# Designing a minibinder for a Tol-pal thioesterase

The target is the Tol-pal system-associated acyl-CoA thioesterase from Pseudomonadota.

Target sequence: MRVYYEDTDAGGVAYHTSYLRWFERGRTEWLRALGFGQAELTERTGRLFVVRSLSVDYLAPARLDDRLQVLTRAARRGRARLCFHQETHALAPAEATLCRGRVEVVCMDTTGRPRPLPPEICTRLDDVG

Starting binder: MIHEIPVFDEKGNLIDVFEIESDEEDFKAVREVNGKKYEFSGYNYYYYNEDGELVVVLQEIER

All structures and outcomes here are computed predictions, with no binding measurements behind them.

## The strand at positions 53 to 58 and its neighbors

What does G12L+L58M do? The binder's loop residue G12 only grazes target H89 and E95, while its strand residue L58 rests on target R25 and shares a backbone hydrogen bond with V70. The mutant ranks better and becomes the working design. L12 packs against target H89, E95 and A96, and M58 adds M1, G26, E29 and V70 to its side-chain contacts. Both probably fill spare room, though their contributions cannot be separated.

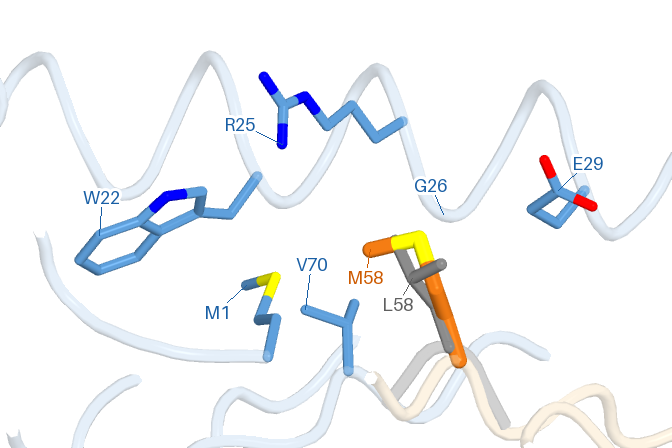
L58M beside target R25, G26, E29 and V70, with the old side chain gray, the new one orange and target residues blue. Throughout, dashed lines are the polar contacts of just the one model drawn; some don't hold up in repeat predictions, and the text doesn't count them.

How does Y48R fare? Binder Y48, on the preceding strand, just brushes target R124. The ranking hardly moves, so the mutation is not kept. R48 hydrogen-bonds to the backbone of target R124 and L125 and lies against V128, but binder L12 loses its packing on E95. The new bonds may merely replace bonds to water.

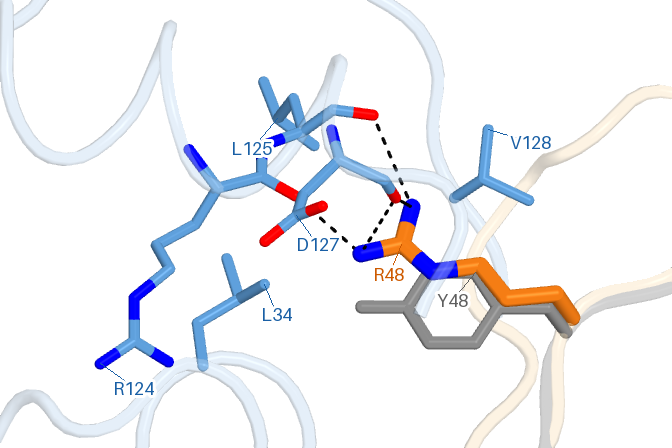
Y48R near target R124, L125 and V128.

What follows from V56K+M58W? Binder V56 sits against target E29 and W30 and pairs its backbone with T72, while M58 lies by R25 and G26. The calculation strongly disfavors this mutant and finds no reliable placement for it. A charged lysine or a bulky tryptophan may not fit between the paired strands and the target's helix.

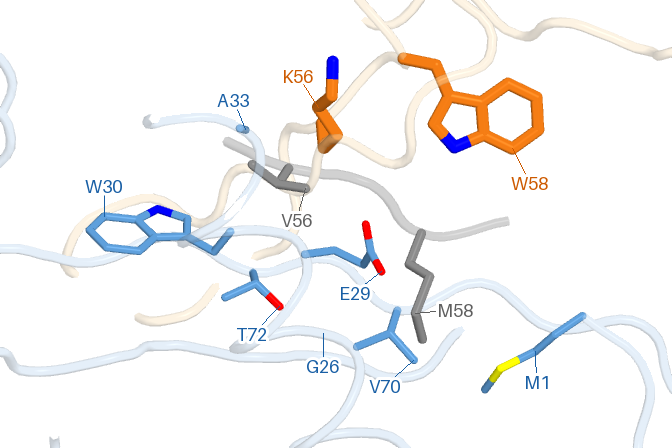
V56K+M58W, laid onto the earlier design's pose, with target G26, E29, W30 and V70.

What about E10D+Y45M? The binder's loop residue E10 lightly touches target L71, R73 and E87, and its strand residue Y45 grazes Q69. The mutant ranks far worse. Neither new residue holds a steady contact. Elsewhere, binder L12 and V55 lose packing, while N44, V57 and E60 gain contacts. The interface seems to shift, but these changes do not clearly explain so large a drop.

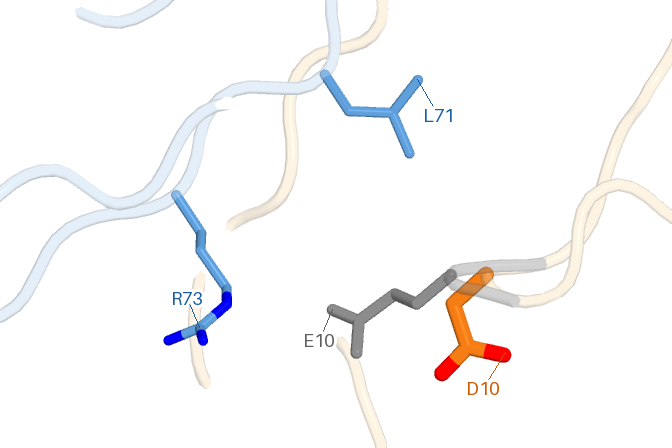
E10D near target L71 and R73.

## The C-terminal loop and nearby positions

Does the charge reversal E62K matter? Binder E62, in the C-terminal loop, has no lasting contact with the target. The mutant is a better predicted binder and becomes the working design. K62 only skims target E29 and R32, so a more suitable charge near the acidic E29 is a likelier reason than packing.

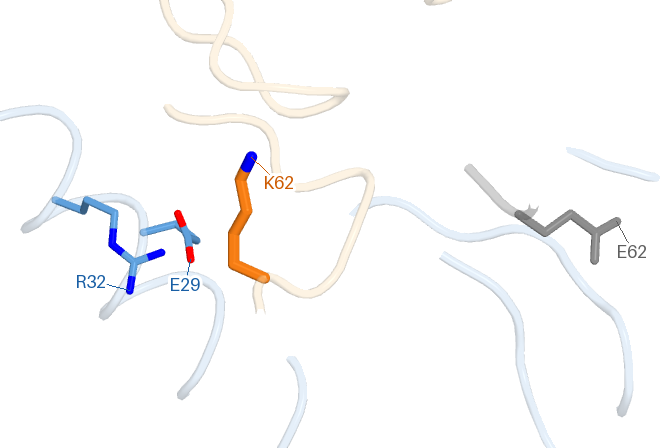
E62K near target E29 and R32, with the old binder laid onto the new pose.

What happens with Y43K+V56I+M58F+Q59F? Binder Y43 is in a loop with no steady target contact, V56 and M58 face the helix carrying target E29, and Q59 hydrogen-bonds to target Q69 and the M1 backbone. This mutant ranks much worse, with no dependable bound structure. Larger side chains may crowd the strand pairing, but no single mutation can be blamed.

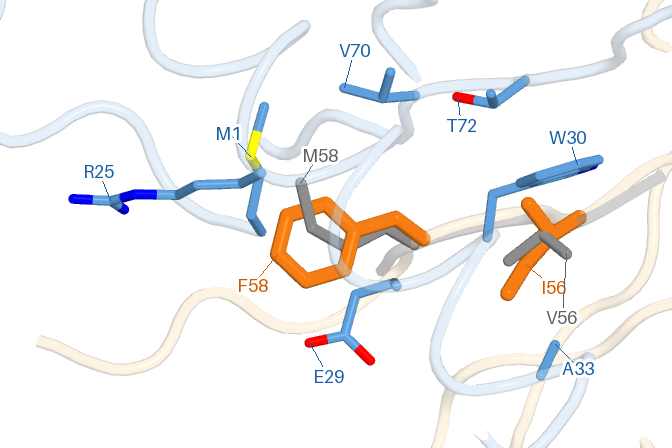
V56I and M58F with target R25, E29, W30 and V70.

How does F8Y+Q59L compare? F8, on the binder's first strand, leans on target L91, and Q59 bonds to target M1 and Q69. The calculation has no clear preference, and the working design stands. Y8 keeps L91, reaches E95 and hydrogen-bonds to the A92 backbone. L59 retains the backbone bond to M1 and trades the Q69 bond for packing. Either both changes are tolerated or their effects cancel.

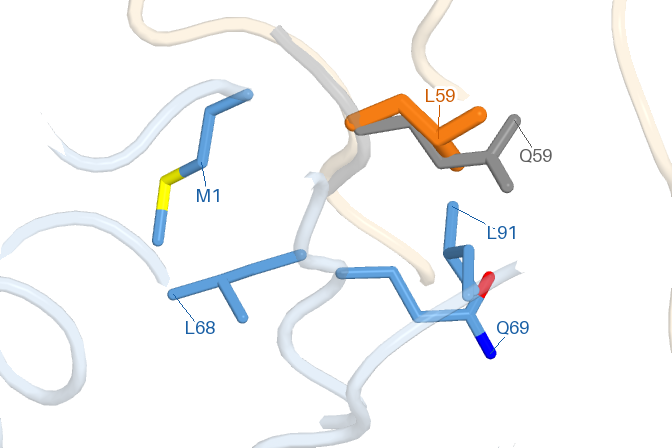
Q59L beside target M1 and Q69.

## The flanks of the paired strand

What does Y48R do now that K62 is present? Binder Y48 makes glancing contact with target R124 and D127. The mutant again ranks about level and is set aside. R48 bonds to the backbone of target R124, L125 and D127, and binder L54 gains A33, while L12 again loses E95. Extra hydrogen bonds here seem to bring no net benefit.

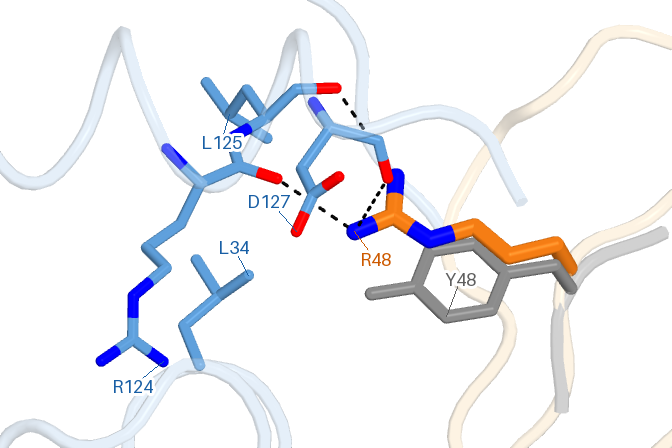
Y48R near target R124, L125 and D127.

What is the effect of Y45F+M58L? Binder Y45 grazes target Q69, and M58 stretches from target M1 to E29. The mutant is a poorer predicted binder. F45 has no steady contact, L58 falls short of E29, and the hydrogen bonds from binder L54 to W30 and Q59 to Q69 disappear. Methionine's reach may matter, although the missing tyrosine hydroxyl could contribute too.

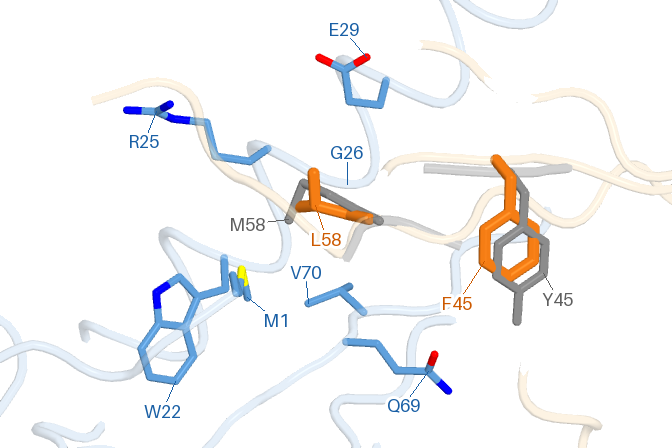
Y45F+M58L with target R25, G26, E29, Q69 and V70.

Where does I61E land? Binder I61, in the C-terminal loop, lies on target M1 and R25. The ranking is essentially unchanged, and isoleucine stays. E61 keeps both contacts and forms a salt bridge with R25. The cost of drawing the charges out of water may offset their attraction.

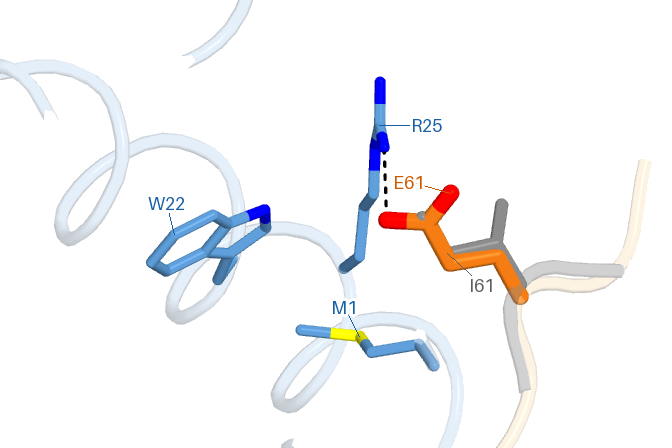
I61E beside target M1 and R25.

What comes of F8Y+V56R? Binder F8 touches target L91, and V56 sits against E29 and W30. The mutant is heavily disfavored, and its placement on the target is uncertain. Since Y8 appears in an earlier mutant that holds its rank, R56 is the likelier cause. The site may be too tight for arginine, despite the acidic E29 nearby.

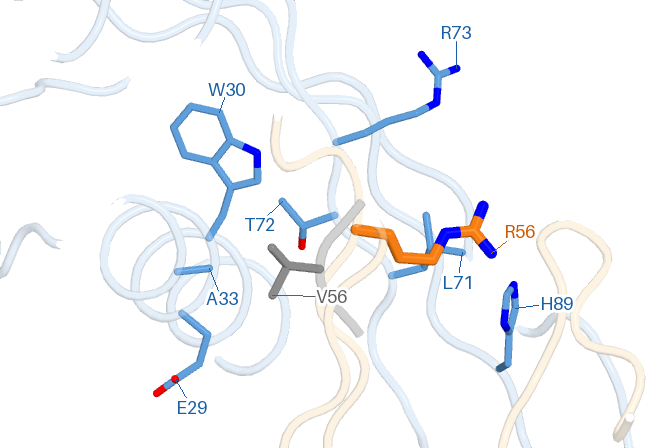
V56R, laid onto the earlier design's pose, with target E29, W30, A33 and T72.

Does D51Q make a difference? Binder D51 sits in the loop before the paired strand, without steady target contact. The two designs rank alike, so the mutation is dropped. Q51 makes no lasting contact either, suggesting that this position matters little, even though binder L54 loses its bond to target W30.

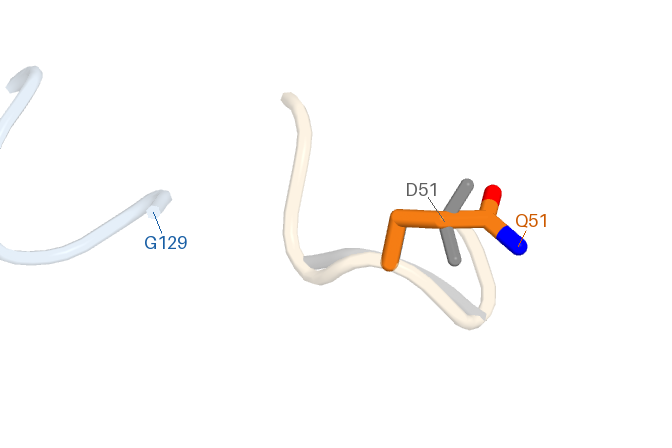
D51Q with target G129.

## The loops around positions 12 and 61

How does F8L+E10F+L12V+Y48S perform? Binder F8 and L12 cover target H89, L91, E95 and A96, E10 has no steady contact, and Y48 brushes R124 and D127. The mutant ranks far worse and has no trustworthy pose. Smaller side chains at 8 and 12 may leave that patch poorly covered, but the other mutations could also be responsible.

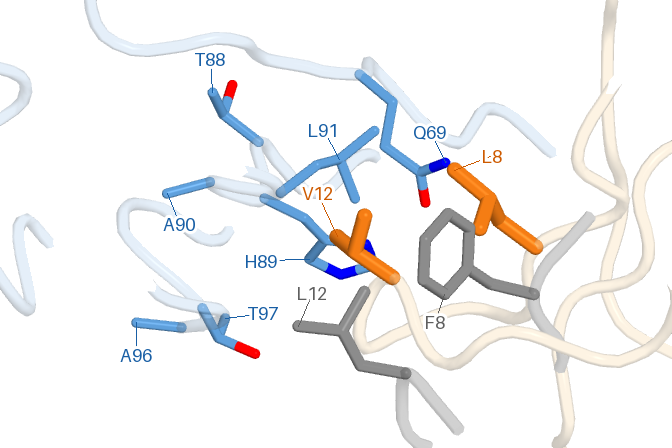
F8L and L12V, laid onto the earlier design's pose, with target H89, L91 and A96.

What does I20V+I61V change? I20, on the binder's second strand, makes no steady target contact, while I61 rests on target M1 and R25. The calculation rates the mutant about equal, and neither mutation is kept. V20 stays clear of the target and V61 preserves both contacts, so isoleucine's extra carbon appears dispensable.

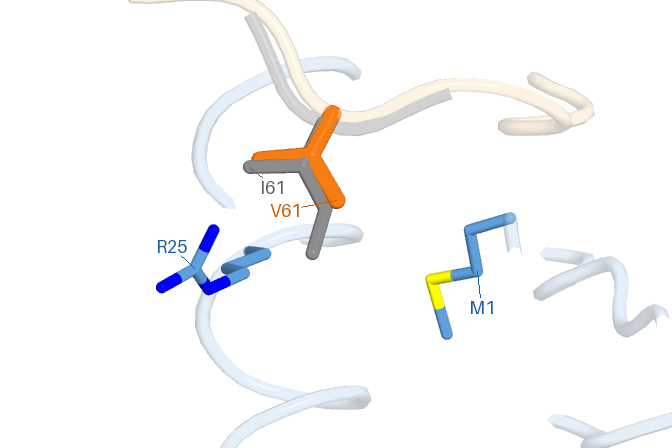
I61V beside target M1 and R25.

What results from L12G+V56I? Binder L12 packs against target H89, E95 and A96, and V56 against E29 and W30. This is a much poorer predicted binder. G12 only skims L91 and E95. I56 keeps its backbone bond to T72 and reaches A33, but binder L54 loses its bond to W30 and V55 its packing on L71. Lost coverage at 12, crowding at 56 or both could explain the fall.

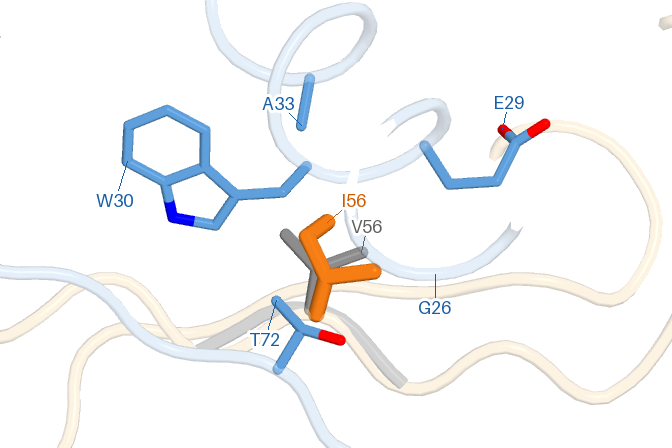
V56I with target E29, W30, A33 and T72.

What does L12F+K37R+Y47F+Y48R do? Binder L12 lies on target H89, E95 and A96. Among the binder's strand residues, K37 has no steady contact, Y47 grazes target L71, and Y48 brushes R124 and D127. The calculation favors this mutant, and it becomes the working design.

F12 extends its packing to target Q69 and L91, R37 skims G129, F47 holds no contact, and R48 bonds to the R124 and L125 backbone. Binder E10 also gains a salt bridge to target R73, while V55 and V57 gain packing. The broad ring at 12 is a plausible contributor, since Y48R alone changes little, but no mutant isolates it.

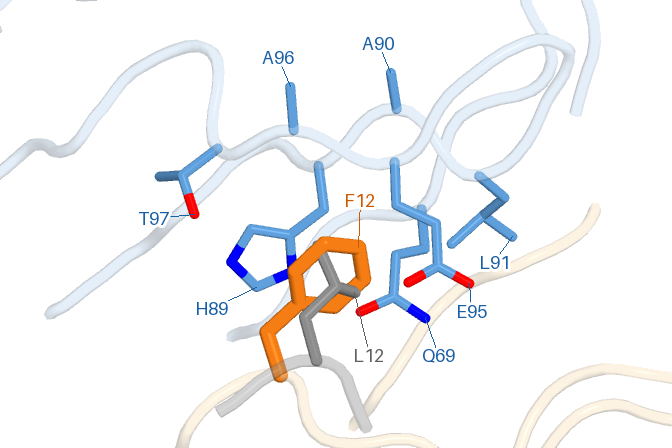
L12F with target Q69, H89, L91, E95 and A96.

And what does K62E do? Binder K62 lightly touches target E29 and R32. The mutant ranks worse, so lysine stays. E62 has no steady contact, and binder I61 comes away from target M1 and R25. Together with the earlier E62K result, this suggests that a negative charge here sits poorly near E29.

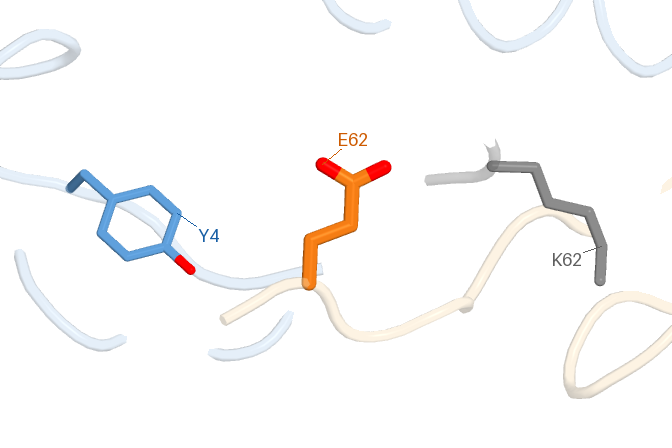
K62E and target Y4, with the old binder laid onto the new pose.

## What this target wants from a binder

The best design carries G12F+K37R+Y47F+Y48R+L58M+E62K. It ranks far better than the start, and its interface is predicted with confidence.

Final binder: MIHEIPVFDEKFNLIDVFEIESDEEDFKAVREVNGKRYEFSGYNYYFRNEDGELVVVMQEIKR

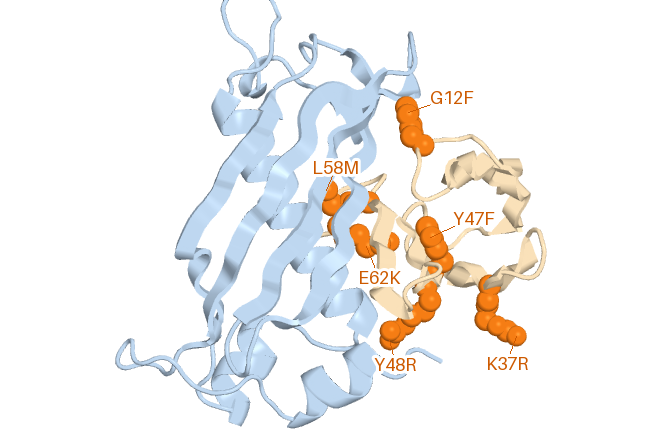
The final complex, with the target pale blue, the binder pale orange and side chains that differ from the start as orange spheres.

The predictions favor a binder strand whose backbone pairs with target T72, V70 and M1 through positions 56, 58 and 59. On one face, binder L54, V56 and M58 meet the helix spanning target R25 to L34. On the other, V55 and V57 cover the target's strand around L71. Compact valine at 56 and long, flexible methionine at 58 appear to suit this space. Every mutant with a larger residue at 56 or an aromatic ring at 58 ranks far worse, though each carries other mutations too.

The favored designs also cover target H89, L91, E95 and A96 with large hydrophobic side chains at binder positions 8 and 12, and they retain Y45. In the best design, binder E10 and E53 form salt bridges with target R73. Lysine over glutamate at 62 is the clearest single-position preference, whereas 61 accepts isoleucine, valine or glutamate. Added polar contacts at 48 or 61 bring no predicted gain on their own. The calculations argue for keeping the paired strand uncrowded and avoiding small residues at 12 or glutamate at 62.